# Tuning a nanobody against an Enterococcus protein

The target was a pyridoxamine 5'-phosphate oxidase-like domain-containing protein from Enterococcus.

Target sequence: MNAENMFKEMMAQQQEIALATSVEGQPNVRIVNFLYDPERKVVYFSTFKGNEKVAELQKNPKVSFTTVIKGDESDHVRVLKGIAKPSEQSLQDLAEAWVAKMPFYAEIIESGAEQLQVYEIGFDQATVISGMTFRENVAV

Starting nanobody, numbered sequentially rather than by an antibody scheme: EVQLVESGGGLVQAGESLRLSCAASGSTSRFNMMGWYRQPPGKQREGVAAIFKHLPDFYAESVKGRFAISKANAKNTVYLQMNSLRPEDTAVYYCKVYASNTEYWGQGTQVTVSS

In silico complex, binder last:
Amino acid sequence: MNAENMFKEMMAQQQEIALATSVEGQPNVRIVNFLYDPERKVVYFSTFKGNEKVAELQKNPKVSFTTVIKGDESDHVRVLKGIAKPSEQSLQDLAEAWVAKMPFYAEIIESGAEQLQVYEIGFDQATVISGMTFRENVAV
Amino acid sequence: EVQLVESGGGLVQAGESLRLSCAASGSTSRFNMMGWYRQPPGKQREGVAAIFKHLPDFYAESVKGRFAISKANAKNTVYLQMNSLRPEDTAVYYCKVYASNTEYWGQGTQVTVSS
């Protein structure tokens, strides 16, 4: 198995991450949709400009996440040490890629893009998990 | 495989209210998106309001504060409450959903607001 190829495939196909933030030792977590950019090696997510995670990330940009598995699937990606920051890419800049992955994002872009801030998560390492025994680290 | 049926349209006077309903058949599964679009006479179809799985409800600027979208999960139905209607709200209103990555549209219901 090639863990790097599995990483790229899972990040291209899976649509949701459970994103963990922390402020002064207090964790918070929520599910967001995401888009992985293999050229820049970042994960994008968008969030409402007034959302509590915006204030949390201003205080502490360190994040962790896992992709969300569906049903009895086991394939997922974990990132323990991510850094989230506001992206210079707008939702409109990323529109084609978002809609290609998640067609319903066309509605978000058309009706609500002005209300959303795009964040990007940079990270150096991810863990790829498949089945009961496959667990490999990938340098990113 | 998902069928959508809109109802509740009609002719009303400016300032009155209407409530649109969109019933989805064949599934109790959650949708990634449920929403309303409208096509005014001679114009392109435009988004009105939407419910998303992981984002707050969205509204077109022209309807904020007047329209409210809601969902009854037990009935698999999405509603659009339209208050303080104006002549420019005249349009055919369409329900749309995404089940996974597949979009489904209703046939539309006419809303006409006379001055």

Every structure and effect on binding described here was computed, not measured in an experiment.

## The CDR2 and CDR3 loops

The first mutant swapped F to W at position 52 and N to Y at position 101, and its predicted affinity fell sharply. In CDR2, F52 had rested against the target's helical F104, E107 and I108, while N101 in CDR3 had hydrogen-bonded to the target's Q15 and touched its P103. The mutant could not be placed reliably, so crowding by the larger side chains was only a possible explanation.

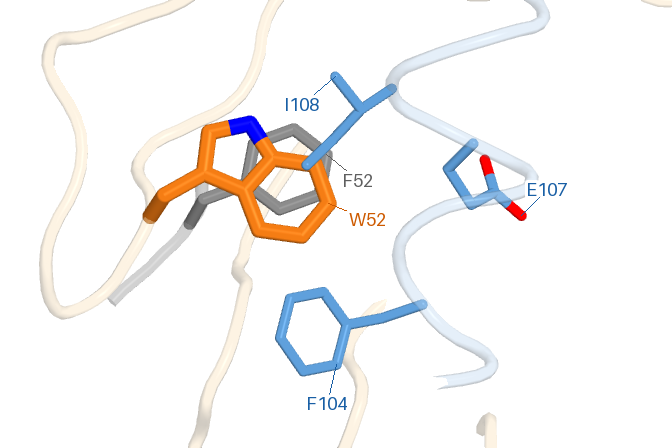
F to W at position 52 near F104, E107 and I108, with the old side chain gray, the new one orange and target residues blue. Dashes in these pictures mark polar contacts in a single prediction; only those that persist from model to model count as bonds in the text.

Consider F to L at position 52 with Y to H at position 98, which worsened predicted binding. Y98, in CDR3, had lain against the target's P103 and F104. Both swaps removed a large aromatic ring near F104, perhaps at a cost in packing, but the mutant's position was too uncertain to tell.

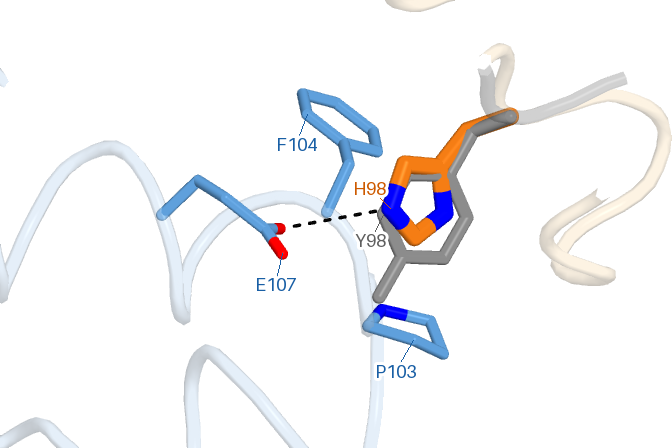
Y to H at position 98, with the target's P103, F104 and E107.

For L to D at position 55, again with Y to H at position 98, predicted binding pointed downward. L55, in CDR2, had leaned on the target's I108, a greasy neighbour unlikely to welcome a charge. No dependable structure emerged, and either swap could have been responsible.

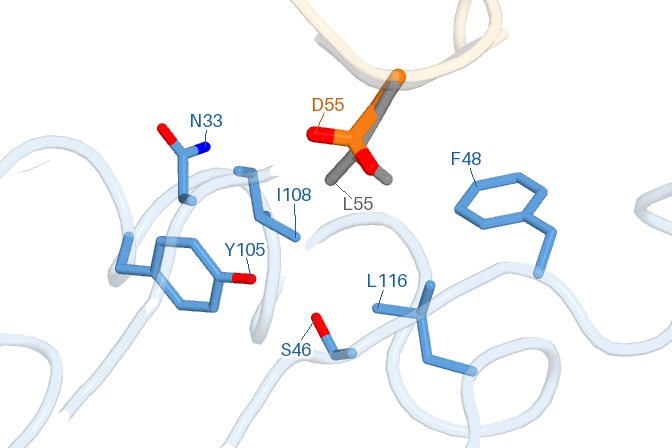
L to D at position 55, with the target's F48, I108, L116 and nearby residues.

With P to G at position 56 and N to D at position 101, the modelled complex held together more tightly than with the parent sequence. P56, in CDR2, had pressed against the target's F48, which glycine only grazed. D101 stayed against the target's P103 but lacked the hydrogen bond to Q15. These contacts did not explain the gain, though glycine may have let the loop relax. This mutant became the parent sequence.

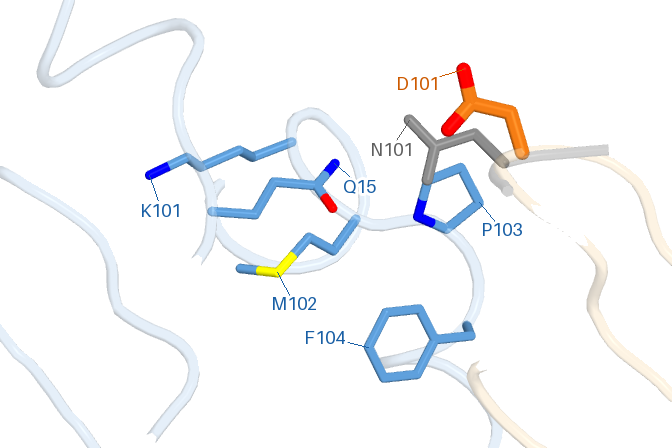
N to D at position 101, with the target's Q15, P103 and nearby residues.

## CDR2 between the target's helix and strands

As for F to H at position 52 with Y to N at position 59, the nanobody was predicted to bind worse. F52 had touched the target's E107 and I108; histidine touched F104 and I108 and hydrogen-bonded to the target's N33. Position 59 only brushed the target's Q115 either way. Although the binder's M33 and Y37 also gained helix contacts, a polar ring may have suited this largely nonpolar spot less well.

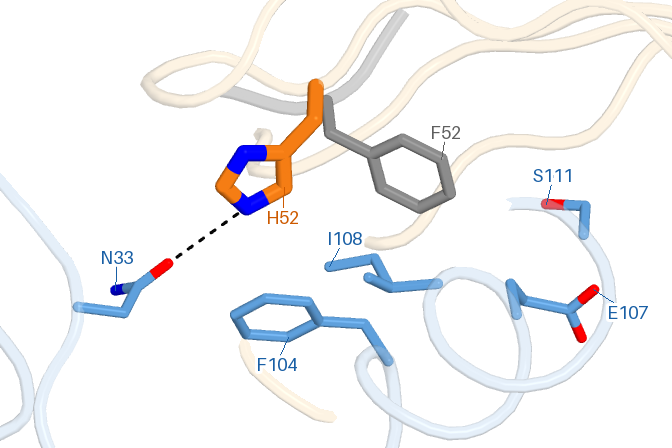
F to H at position 52, with the target's N33, F104, E107, I108 and S111.

Predicted affinity dropped steeply for H to M at position 54 with D to I at position 101. H54 had hydrogen-bonded to the target's strand residue E16 and nestled against E16 and I31. Methionine kept that packing and reached the target's N33, but lost the hydrogen bond. Isoleucine still touched the target's P103. Either site may have missed its polar group.

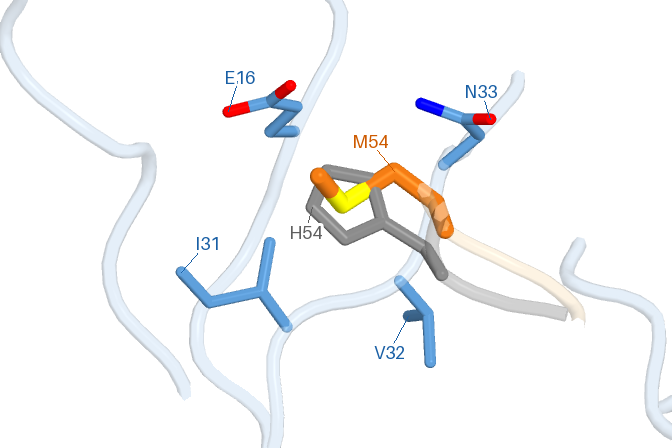
H to M at position 54, with the target's E16, I31, V32 and N33.

Take H to N at position 54 alone, which left predicted binding about where it was. Asparagine preserved the hydrogen bond to the target's E16 and lay along its I31, V32 and N33, while the binder's F52, L55 and F58 picked up nonpolar contacts. This suggested that hydrogen bonding mattered more here than the ring. The parent sequence kept H54.

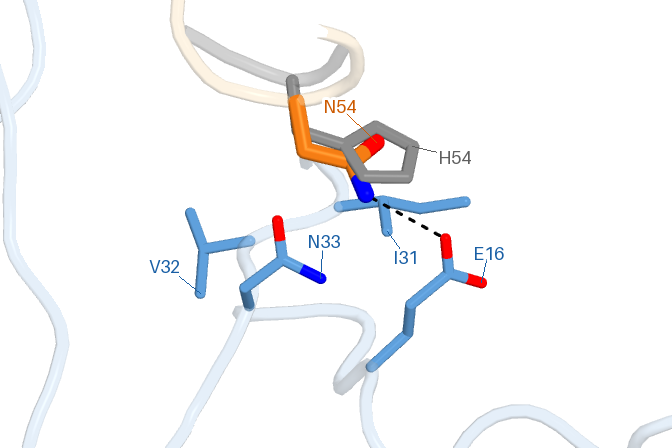
H to N at position 54, with the target's E16, I31, V32 and N33.

## The patch around the target's F48, and CDR3

With D to S at position 57 and F to R at position 58, both in CDR2, predicted binding headed far downward. D57 had only skimmed the target's F48, whereas F58 had covered its F48, S111, G112 and L116. A charge on that mostly nonpolar patch was a plausible cause, but the mutant had no trustworthy placement.

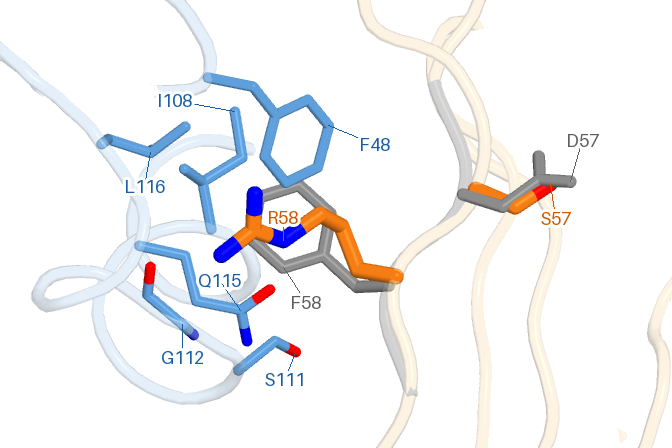
F to R at position 58 and D to S at position 57, laid onto the parent's pose near the target's F48, S111, G112 and L116.

The mutant with D to N at position 57 and D to Y at position 101 formed a weaker predicted complex than the parent sequence. Position 57 remained at the fringe of the target's F48. Tyrosine lost aspartate's contact with the target's P103 and found no lasting replacement, hinting that a bulky ring fitted poorly there.

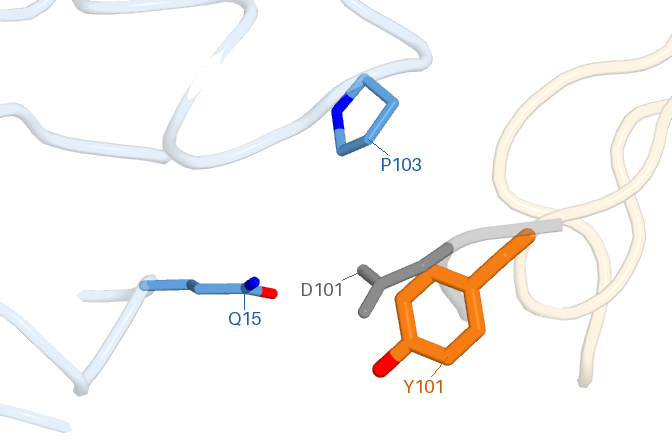
D to Y at position 101, with the target's Q15 and P103.

As for L to F at position 55 with Y to T at position 98, predicted binding ended up far worse. L55 had fitted against the target's I108 and L116, and Y98 had spanned its P103, F104 and E107. Phenylalanine may have been too wide or threonine too short; the modelled complex was too uncertain to say.

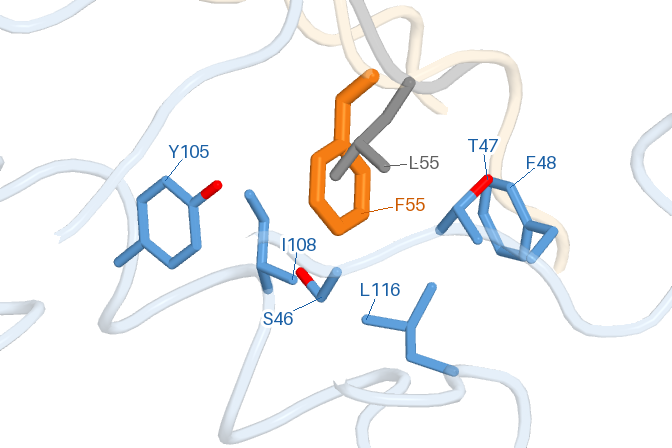
L to F at position 55, with the target's F48, I108, L116 and nearby residues.

Predicted affinity went down for F to N at position 52 with K to S at position 96. N52 left the target's E107 and I108 and merely grazed F48, while serine gave up the salt bridge from K96, in CDR3, to E107. The nanobody shifted, gaining contacts with the target's strands but losing others along the helix, including the hydrogen bond from its framework Y37 to E107. The strand contacts apparently could not compensate.

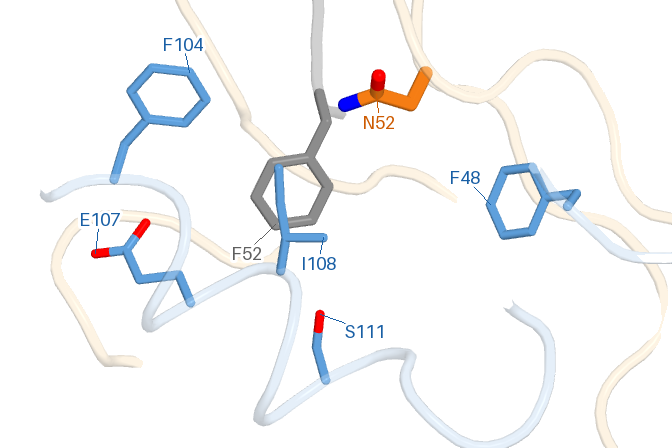
F to N at position 52, with the target's F48, F104, E107, I108 and S111.

Consider F to L at position 58, which improved predicted binding. Leucine kept the contacts with the target's F48, S111 and G112 but let go of L116, and the binder's L55 now reached F48. A smaller nonpolar side chain of this shape may have let the loop settle more snugly. This mutant became the parent sequence.

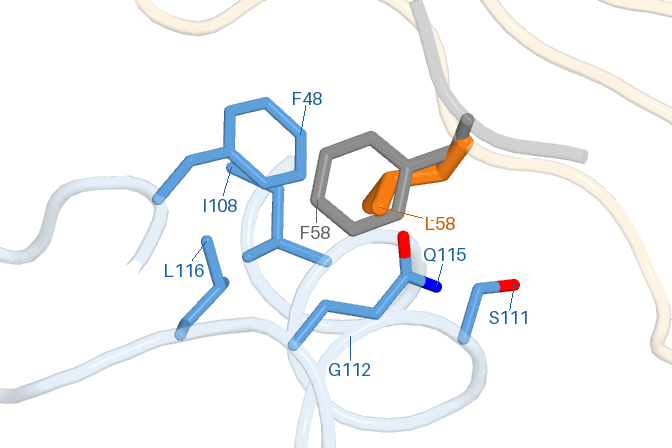
F to L at position 58, with the target's F48, S111, G112, L116 and nearby residues.

For G to I at position 56, the predicted direction was steeply downward. Isoleucine pressed against the target's F48, which glycine had hardly reached, and the binder's Y37 gained packing with E107. Added contacts did not explain the loss. Since proline had also given way to glycine in an improved mutant, the loop may have needed backbone freedom or room here.

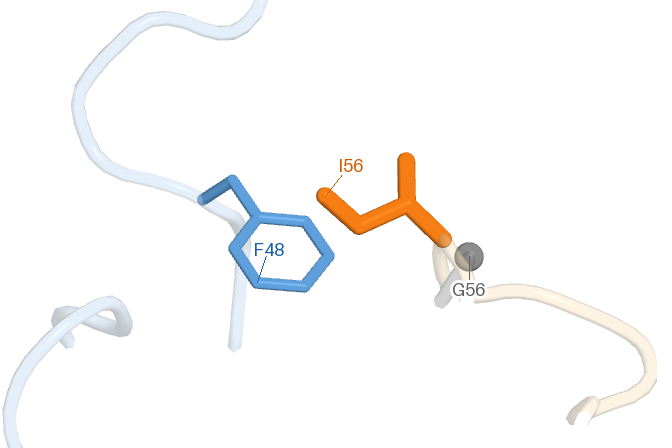
G to I at position 56, with the target's F48.

## Around the target's E107, Q15 and E16

With K to G at position 96 and Y to K at position 98, the modelled complex was much weaker than that of the parent sequence. The salt bridge to the target's E107 moved from position 96 to 98, but tyrosine's cover of the target's P103 and F104 vanished, as did the contact between the binder's D101 and P103. A relocated charge seemed a poor substitute for that packing.

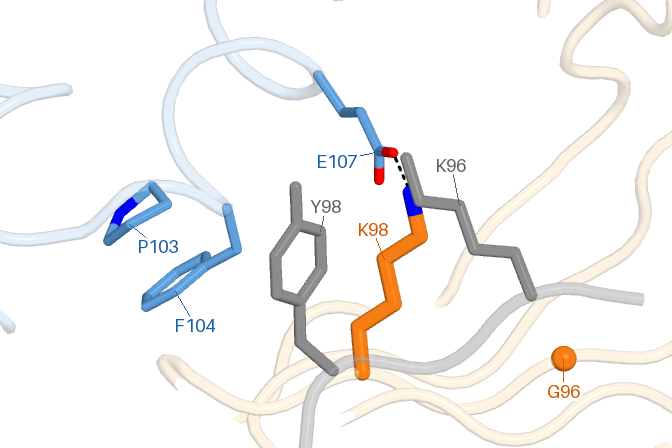
Y to K at position 98 and K to G at position 96, with the target's P103, F104 and E107.

As for N to Q at position 32 with K to Q at position 53, the nanobody was predicted to bind better. In CDR1, the longer Q32 kept asparagine's contact with the target's F104 and added a hydrogen bond to Q15. K53, in CDR2, had formed a salt bridge with the target's E16 at the start, but in the parent sequence it sat near the target's like-charged K70. Neutral Q53 removed that likely repulsion and lightly touched E16. The binder's Y98 also gained a hydrogen bond to E107. Either swap could have helped, and both passed into the parent sequence.

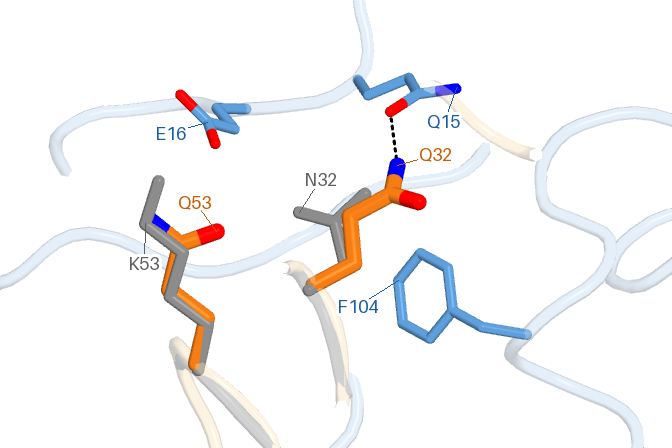
N to Q at position 32 and K to Q at position 53, with the target's Q15, E16 and F104.

Predicted affinity stayed about the same for S to A at position 29 with D to L at position 57. Position 29, in CDR1, made no persistent target contact either way, and position 57 still only skimmed the target's F48. The binder's M33 lost a contact with E107, at little apparent cost. Neither swap was kept.

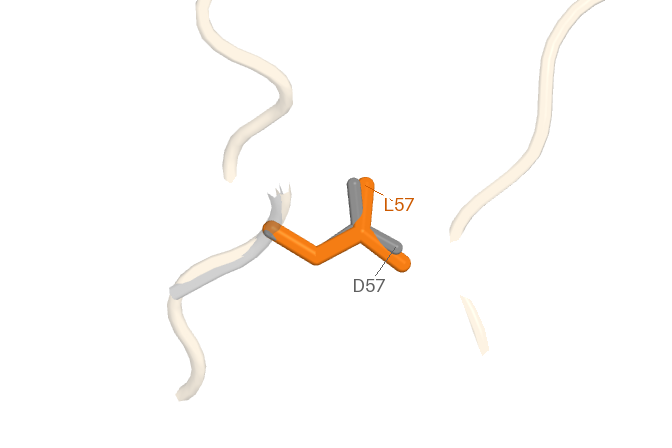
D to L at position 57, with no target residue near enough to be drawn.

Take L to I at position 58 with D to T at position 101, which greatly worsened predicted binding. Isoleucine kept leucine's contacts and added the target's I108. In the parent sequence, D101 had hydrogen-bonded to the target's Q15 and rested on P103; threonine lost that bond and scarcely reached P103. The binder's M33 contact and Y98 hydrogen bond with E107 also disappeared. The losses at position 101 offered one explanation, though isoleucine's branching could also have disturbed CDR2.

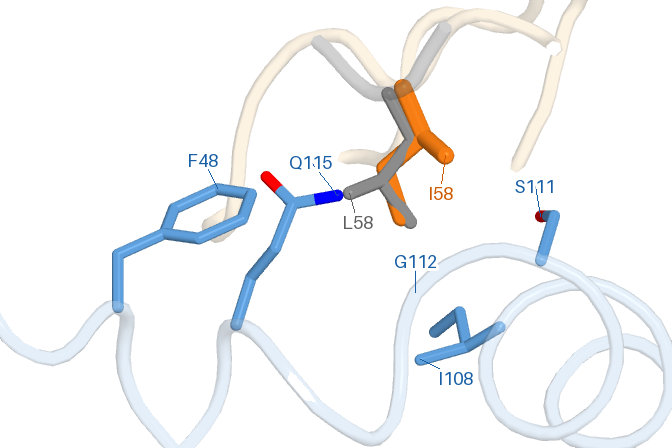
L to I at position 58, with the target's F48, I108, S111, G112 and Q115.

## The whole interface

The best design carried N to Q at position 32, K to Q at position 53, P to G at position 56, F to L at position 58 and N to D at position 101. It was predicted to bind far better than the starting nanobody, with a confidently modelled interface.

Final sequence: EVQLVESGGGLVQAGESLRLSCAASGSTSRFQMMGWYRQPPGKQREGVAAIFQHLGDLYAESVKGRFAISKANAKNTVYLQMNSLRPEDTAVYYCKVYASDTEYWGQGTQVTVSS

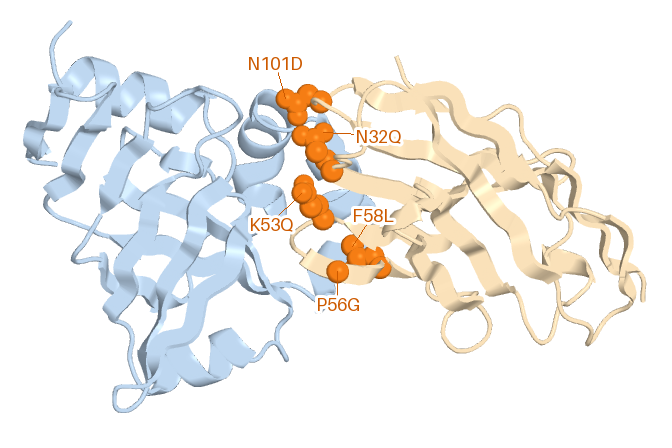
The final complex, with the target pale blue, the binder pale orange and the side chains that differ from the start as orange spheres.

The predictions favored nonpolar cover for the target's helix and neighbouring F48: phenylalanine at binder position 52, tyrosine at 98, and leucines at 55 and 58, with glycine at 56. Every mutant that replaced F52, L55 or Y98 fared worse, although each carried a second swap.

Around that core, they favored polar partners. The target's E107 took a salt bridge from the binder's K96 and hydrogen bonds from Y37 and Y98. Its Q15 paired with the binder's Q32 and D101, and its E16 with the binder's R30 and a hydrogen-bonding histidine or asparagine at 54. Neutral glutamine appeared to suit position 53, while positions 29 and 57 seemed to contribute little.

The predictions argued against isoleucine at 56 and, less directly, against charges at 55 or 58, removing K96, and bulky or branched side chains at 101. Extra contacts alone were no guide, since several mutants gained them and still lost predicted affinity.